Engineer: The target is a bacterial mRNA interferase, and the site is a patch of strands and adjoining loops.

Target sequence: MVKEFEVYLVNLDPTVGLEIKKTRPCVVLSSAEMNSVLGTVIIAPMTTTLRGYPSRLEIRFQSKFCEICLDQIRAVDESRLSKNSLGRLKQEDIDEVKDTMVEMFKL

Starting nanobody: QLQLVESGGGLVQAGGSLRLSCTASGSTSQMGWFRQGPGKEREFVAVISVASGKIYYVDSVKGRFTISRDNAKNTLYLQMNSLKSEDTAVYYCAADRPDDFLGRYWGKGTRVTVSS

Computed backbone of the complex, before any changes:
Amino acid sequence: MVKEFEVYLVNLDPTVGLEIKKTRPCVVLSSAEMNSVLGTVIIAPMTTTLRGYPSRLEIRFQSKFCEICLDQIRAVDESRLSKNSLGRLKQEDIDEVKDTMVEMFKL
Amino acid sequence: QLQLVESGGGLVQAGGSLRLSCTASGSTSQMGWFRQGPGKEREFVAVISVASGKIYYVDSVKGRFTISRDNAKNTLYLQMNSLKSEDTAVYYCAADRPDDFLGRYWGKGTRVTVSS
């Protein structure tokens, strides 16, 4: 079962243009309940290249500075995800993801 | 293919100082220091982002250690002051390449021994 706010390796290819590509860590944003029913998951890619965009949340994960790229949220088939989670975001980071999404979508 | 060459380890009395260096052979997105004490797991010490200059330290070294980087020389430094016996470890340079989230490269390590 794919759970919200867990990080998986995800194969993002194929992509075009400025879409974030390759296999990389991505945080799951969709709920476990939704994921189990739909067979797709909504994810945000992570990068170690820090740009500082308002839609990109800087965190530390596994001893690295990273950005969660909320500007590139996408739905992917669950088969694109690795079998095992790399771990869950800290609660402080989860709260910031939620707050950023609320602002991004003018909710 | 990224090579990391460390130097600066040695024997020092408690309260003393050492400066470690690490030169990288190519581009990096961030660089850091880890250490492994006798009978212990390798632990995080400090990291610096190449692009942003952001720095993070493990709590046990805050105020005593300073990480820095010379961009022109592609060289990472760790200034270690007020050394304690618990700082005795092999210190490893680590680096990540741009656009390679999965890859982390390691140096061979440099030994630091703090005598009381």

Numbering is sequential along each chain, with no antibody scheme. How do the two meet?

Analyst: The structures and binding effects are all a prediction model's guesses, presumably sensible but not measured. The site centres on target Ser63, Lys64 and Phe65. Binder Gln30, Val47, Lys54 and Tyr56 surround that phenylalanine, while Phe34 and Phe44 rest against the serine. Salt bridges join binder Asp96 to target Lys64, and binder Lys54 to target Glu58.

Engineer: The first round is F101P, in CDR3. How does it fare?

Analyst: It ranks about the same, so the starting design remains the incumbent, the best so far on which each round builds. Phe101 lies against target Pro25, Met46, Thr47, Thr48 and Cys66, with a backbone hydrogen bond to Lys64. The proline variant has no reliable pose, so contacts cannot explain the tie.

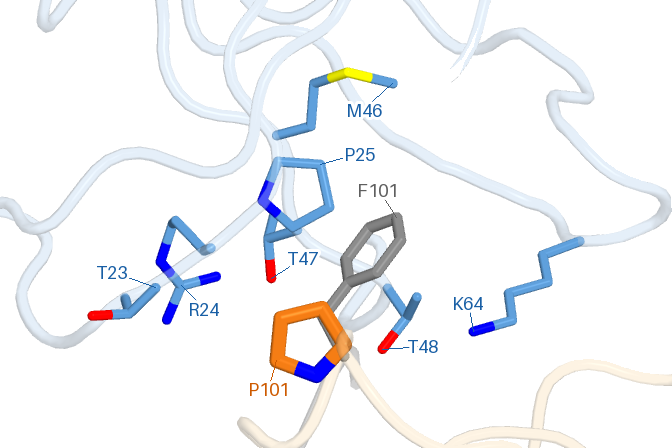
F101P near target Pro25, Met46 and Lys64, with the old side chain gray, the new one orange and target residues blue. Only one of the repeated predictions is pictured each time, with dashes for its possible hydrogen bonds; a bond that most other predictions lack is treated as absent in the text.

Engineer: What about D100E, next door?

Analyst: The ranking is essentially unchanged, and Asp100 stays. It has no consistent target contact. Glutamate carries the same charge on a longer side chain, but the variant's placement is uncertain.

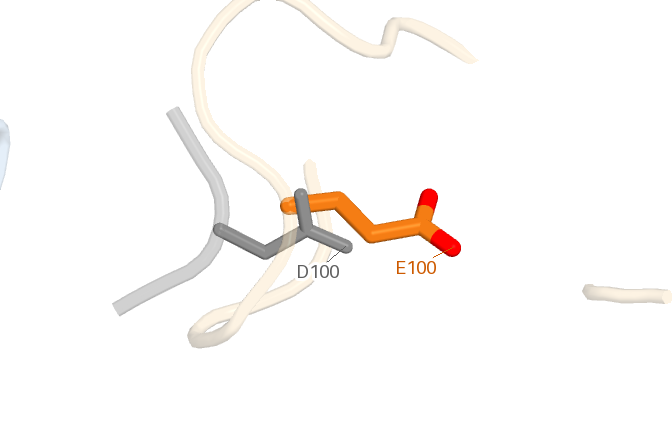
D100E, with no target residue close enough to be drawn.

Engineer: And I55T, at the end of CDR2?

Analyst: It comes out level and is not kept. Both isoleucine and the smaller, polar threonine only graze target Phe65, which may be why the swap matters little. Binder Asp99 loses its backbone hydrogen bond to target Lys22 without evident cost.

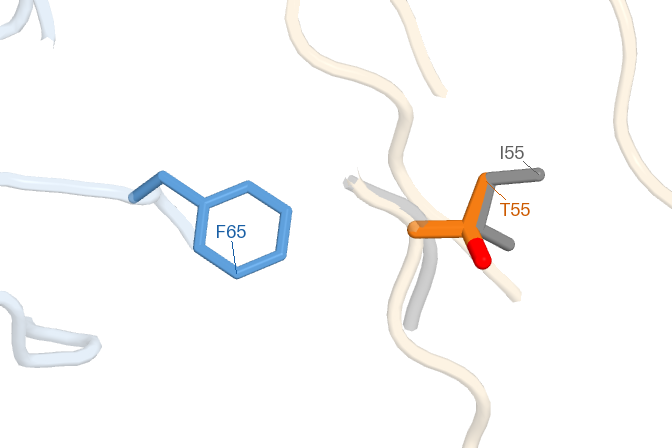
I55T beside target Phe65.

Engineer: How do Y56N and D99S do together?

Analyst: The pair ranks worse and is dropped. Tyr56 lies against target Arg60 and Phe65, and Asp99 has that backbone bond to Lys22. The variant cannot be placed with confidence. Losing the broad aromatic ring could hurt, but the two replacements are not separated here.

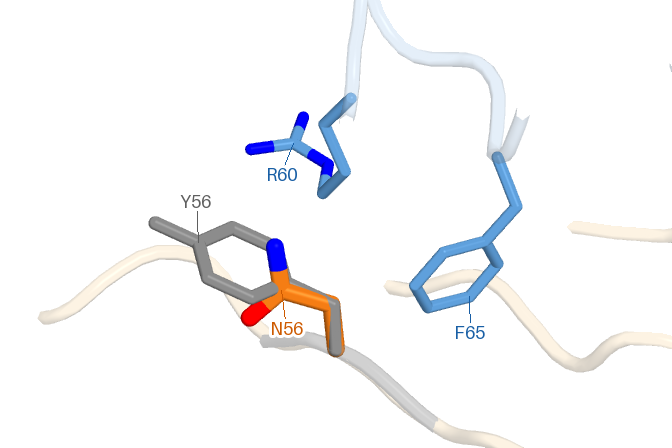
Y56N, laid onto the earlier design's pose, with target Arg60 and Phe65.

Engineer: What does S29H do, in CDR1?

Analyst: It comes out ahead in the prediction and becomes the incumbent. Serine brushes target Thr48, and histidine brushes Thr49 too. Elsewhere, hydrogen bonds appear from the backbone of binder Gly103 to target Lys64, and from binder Arg104 to the backbone of target Gln62. Binder Gln30 stops packing against Lys64, and Asp99 loses its bond to Lys22. With histidine touching so lightly, the benefit may be indirect.

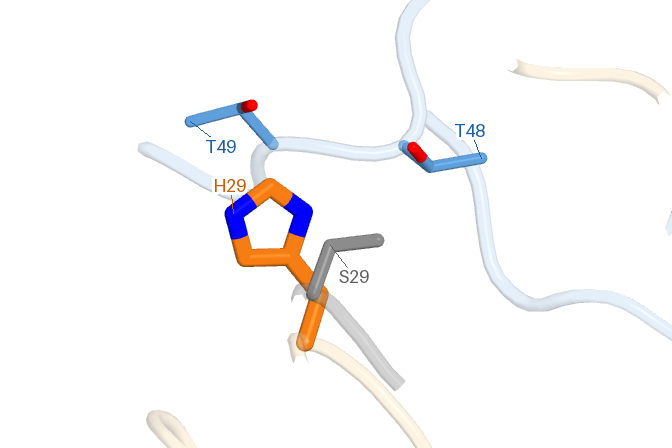
S29H near target Thr48 and Thr49.

Engineer: And S49H, at the start of CDR2?

Analyst: This variant is predicted to bind more tightly, so His49 is carried forward with His29. Serine hardly reaches target Leu50 and Phe65. Histidine packs against both and hydrogen bonds to the backbone of target Thr48, while binder Gln30 regains its contact with Lys64. A ring with polar nitrogens seems to suit a spot where hydrophobic side chains border exposed backbone.

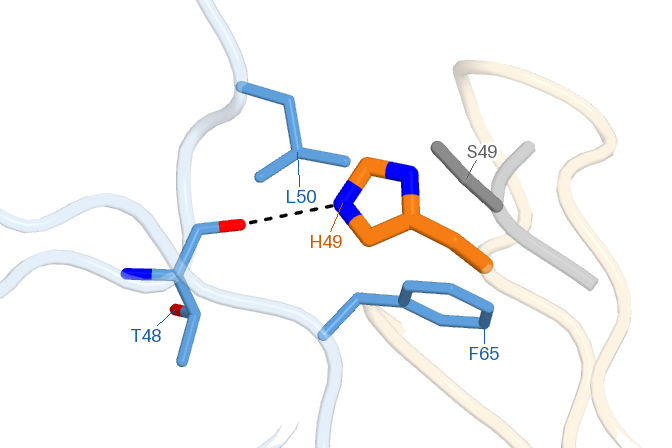
S49H with target Thr48, Leu50 and Phe65.

Engineer: What comes of Q30V with I55L?

Analyst: They rank far worse, and the incumbent stands. Gln30 sits against target Lys64 and Phe65 and hydrogen bonds to the latter's backbone, whereas Ile55 only skims Phe65. No dependable pose emerges for the variant. Valine's side chain cannot make that bond, which is a plausible cause, though leucine may contribute.

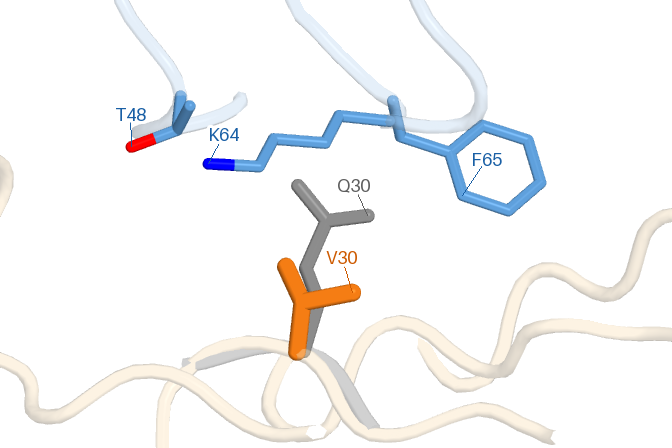
Q30V, laid onto the earlier design's pose, with target Thr48, Lys64 and Phe65.

Engineer: Back in CDR3, how about L102G with G103Y?

Analyst: The result is expected to be a stronger binder, and both are kept. Leu102 touched target Leu9 and Leu86, while Gly103 bonded through its backbone to Lys64. Now Gly102 makes a backbone bond to Lys64, and Tyr103 lies against target Ser63 and Lys64, hydrogen bonding to the serine's backbone.

Other contacts shift too. Binder Asp99 gains a salt bridge with target Arg24, binder Phe34 meets Ser63, and a backbone bond to Lys64 passes from binder Phe101 to Asp100. Phe101 also leaves target Thr48 and Cys66. Moving the flexible glycine and the bulky side chain apparently reseats the loop, but neither replacement can be credited alone.

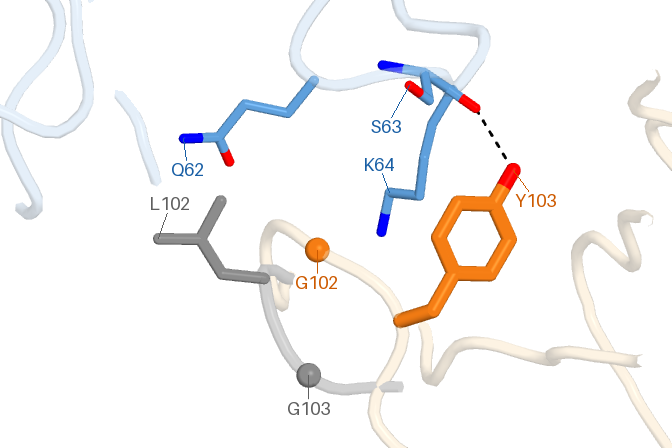
L102G and G103Y, with the old binder laid onto the new pose, beside target Gln62, Ser63 and Lys64.

Engineer: What happens with Q30D and Y103N?

Analyst: That design falls far behind in the prediction and is discarded. Gln30 and Tyr103 both touch target Lys64 and hydrogen bond to nearby backbone, and the variant has no trustworthy pose. The shorter side chains may fail to reach those partners, though their shares of the loss are unknown.

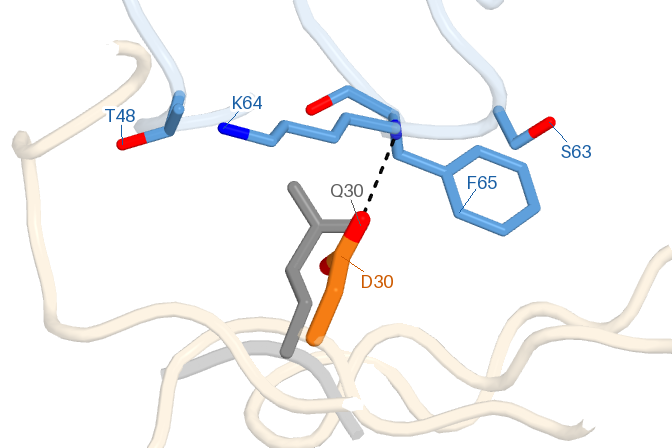
Q30D near target Thr48, Ser63, Lys64 and Phe65.

Engineer: And D99S by itself?

Analyst: It is predicted to bind far more weakly, so Asp99 stays. The salt bridge with target Arg24 gives way to a faint touch on Lys22. A short, neutral serine cannot supply the charge pairing, which probably accounts for the drop.

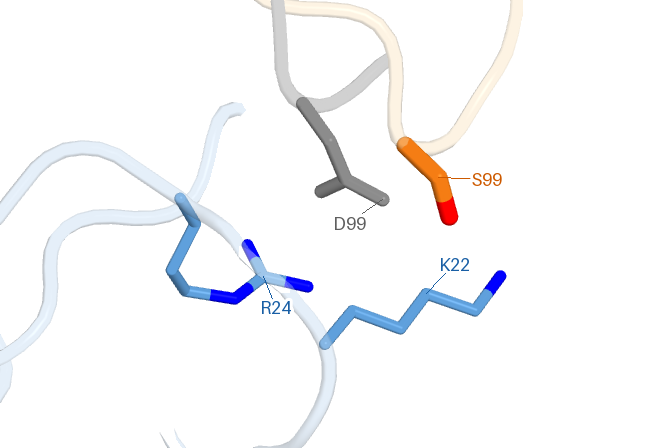
D99S with target Lys22 and Arg24.

Engineer: How does D99Y compare with the incumbent?

Analyst: It ranks worse and is set aside. Tyrosine packs against target Lys22 and Arg24 but forms no salt bridge. An aromatic ring can lie along such long, basic side chains, yet that seems only partial compensation here.

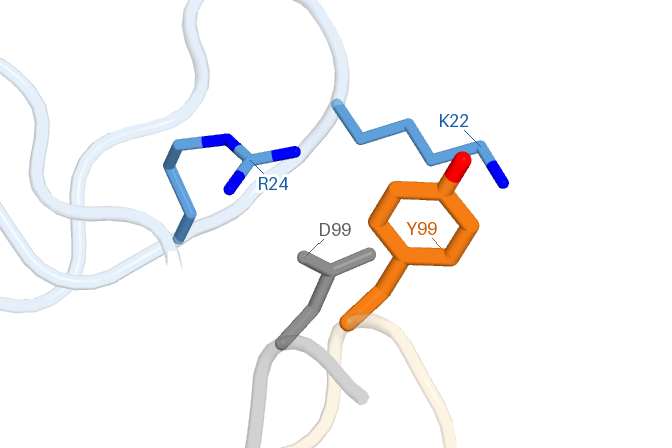
D99Y with target Lys22 and Arg24.

Engineer: What about D96K, earlier in CDR3?

Analyst: A much weaker binder is expected, and Asp96 is retained. The aspartate rests against target Lys64 and forms a salt bridge with it. The variant's pose is unresolved, but putting one positive charge opposite another likely turns attraction into repulsion.

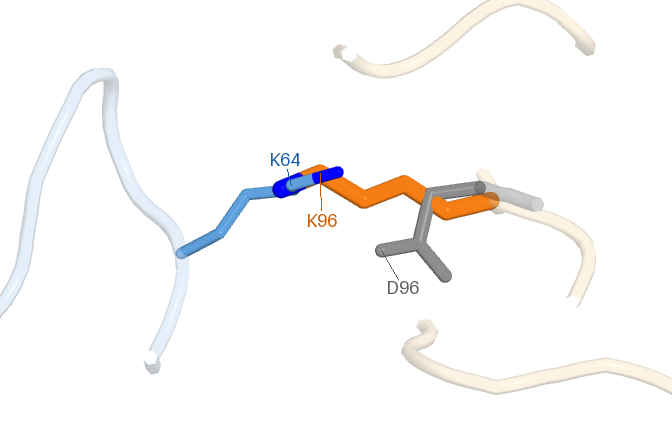
D96K, laid onto the earlier design's pose, with target Lys64.

Engineer: And V47A, in the framework just before CDR2?

Analyst: It ranks far worse, so valine stays. Val47 presses against target Phe65, which alanine scarcely reaches. Removing two methyl groups presumably leaves a gap in the hydrophobic packing around the ring.

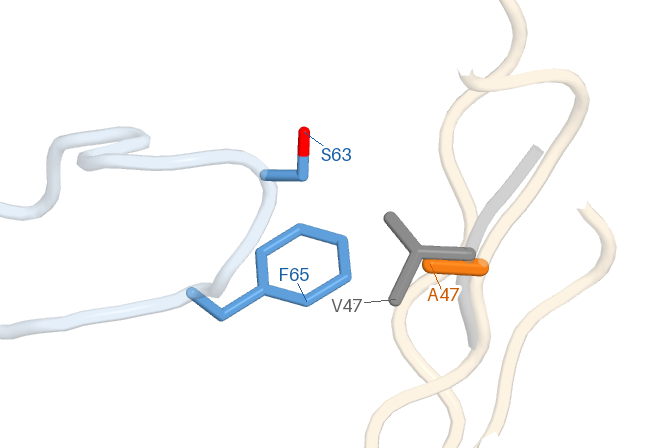
V47A near target Ser63 and Phe65.

Engineer: How does the round with R97T and D99M go?

Analyst: The pair comes out behind in the prediction and is not adopted. Neither arginine nor threonine at binder position 97 holds a steady target contact. Methionine has none either, so the bridge to target Arg24 is gone. That loss fits the serine and tyrosine results, although R97T could have its own effect.

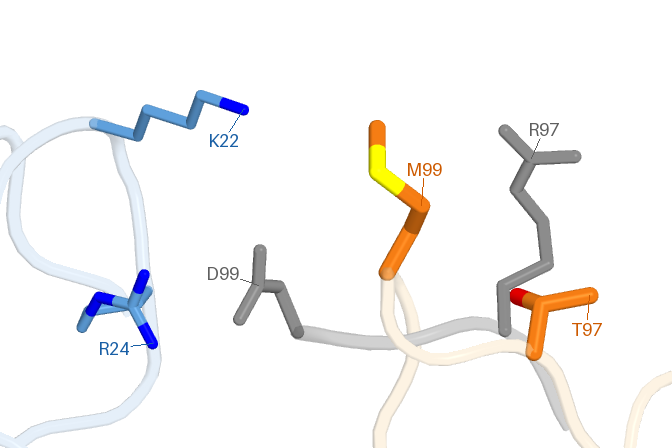
D99M and R97T, with target Lys22 and Arg24.

Engineer: What does Q30Y do?

Analyst: Predicted binding is far weaker, and Gln30 remains. Glutamine fits against target Lys64 and Phe65 while bonding to the backbone, and the tyrosine variant finds no convincing pose. The ring may be too bulky or misplace its polar group. Together with the rounds containing valine and aspartate, this suggests that glutamine's length and amide both matter.

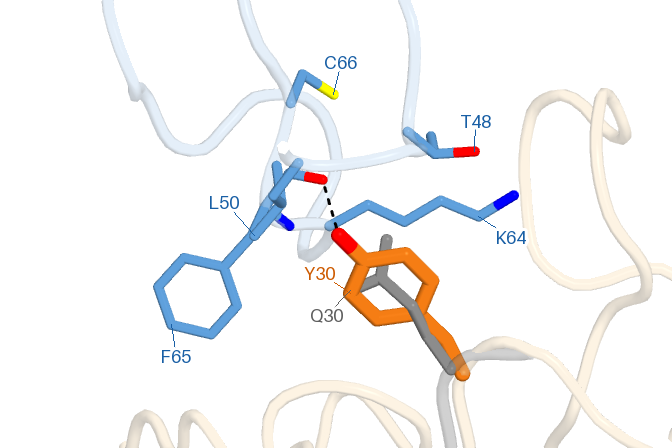
Q30Y among target Thr48, Leu50, Lys64, Phe65 and Cys66.

Engineer: And F101P, on the present incumbent?

Analyst: It ranks far better and takes over. Phe101 was lying against target Pro25, Phe61, Gln62 and Leu86, and proline settles against Leu9, Pro25 and Leu86. Its compact ring suits that hydrophobic patch and may steady the loop. The same replacement was neutral in the starting design, so its value depends on the intervening changes, plausibly the neighbouring Gly102 and Tyr103.

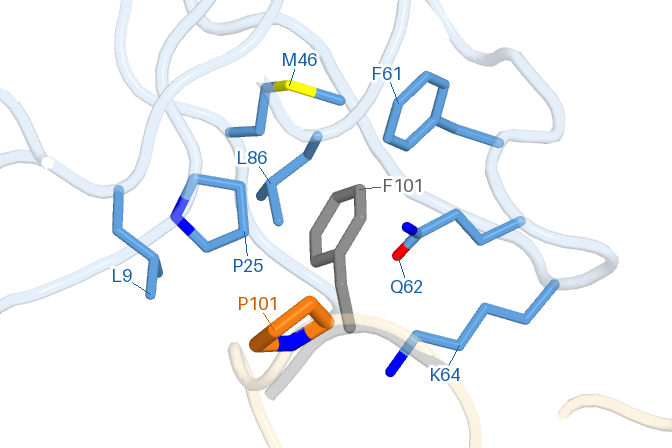
F101P with target Leu9, Pro25, Phe61, Gln62 and Leu86.

Engineer: With proline in place, how does D99S fare?

Analyst: It comes out far behind in the prediction, and aspartate stays. By now Asp99 packs against target Arg24, forms the salt bridge, and hydrogen bonds to Thr47 and Thr48, with backbone groups on both sides taking part. Serine still touches Arg24 and hydrogen bonds to it, but loses the charge pairing and the threonine bonds, the likely reason for the fall.

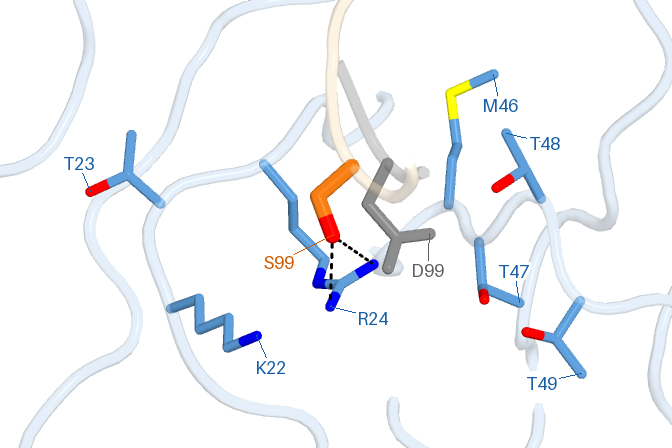
D99S near target Arg24, Thr47 and Thr48.

Engineer: Which design is best overall?

Analyst: The one carrying S29H, S49H, F101P, L102G and G103Y. It ranks far better than the start, and its interface is predicted with confidence.

Final sequence: QLQLVESGGGLVQAGGSLRLSCTASGSTHQMGWFRQGPGKEREFVAVIHVASGKIYYVDSVKGRFTISRDNAKNTLYLQMNSLKSEDTAVYYCAADRPDDPGYRYWGKGTRVTVSS

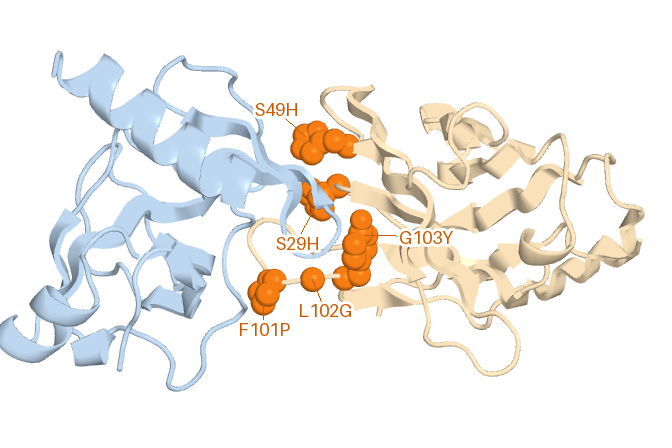
The whole final complex, with the target pale blue, the binder pale orange and side chains that differ from the start as orange spheres.

Engineer: So what does this target want from a binder?

Analyst: The predictions favor close packing around target Phe65, with hydrophobic Val47 on the binder, plus Gln30 and His49, which also hydrogen bond to target backbone. Binder Tyr56 and Lys54 complete that surround, the latter pairing with target Glu58, though neither is tested alone.

They also favor acidic partners for the target's basic residues: binder Asp96 for Lys64, and Asp99 for Arg24 and the nearby threonines. Further along CDR3, they prefer a combination of compact Pro101 on the hydrophobic patch, Gly102 offering its backbone, and aromatic Tyr103 against target Ser63 and Lys64. Binder His29 helps for less clear reasons.

The changes to avoid in the binder are shrinking Val47, reversing the charge of Asp96, neutralizing Asp99 once it pairs with target Arg24, and exchanging Gln30 for a bulky ring or, probably, a shorter side chain.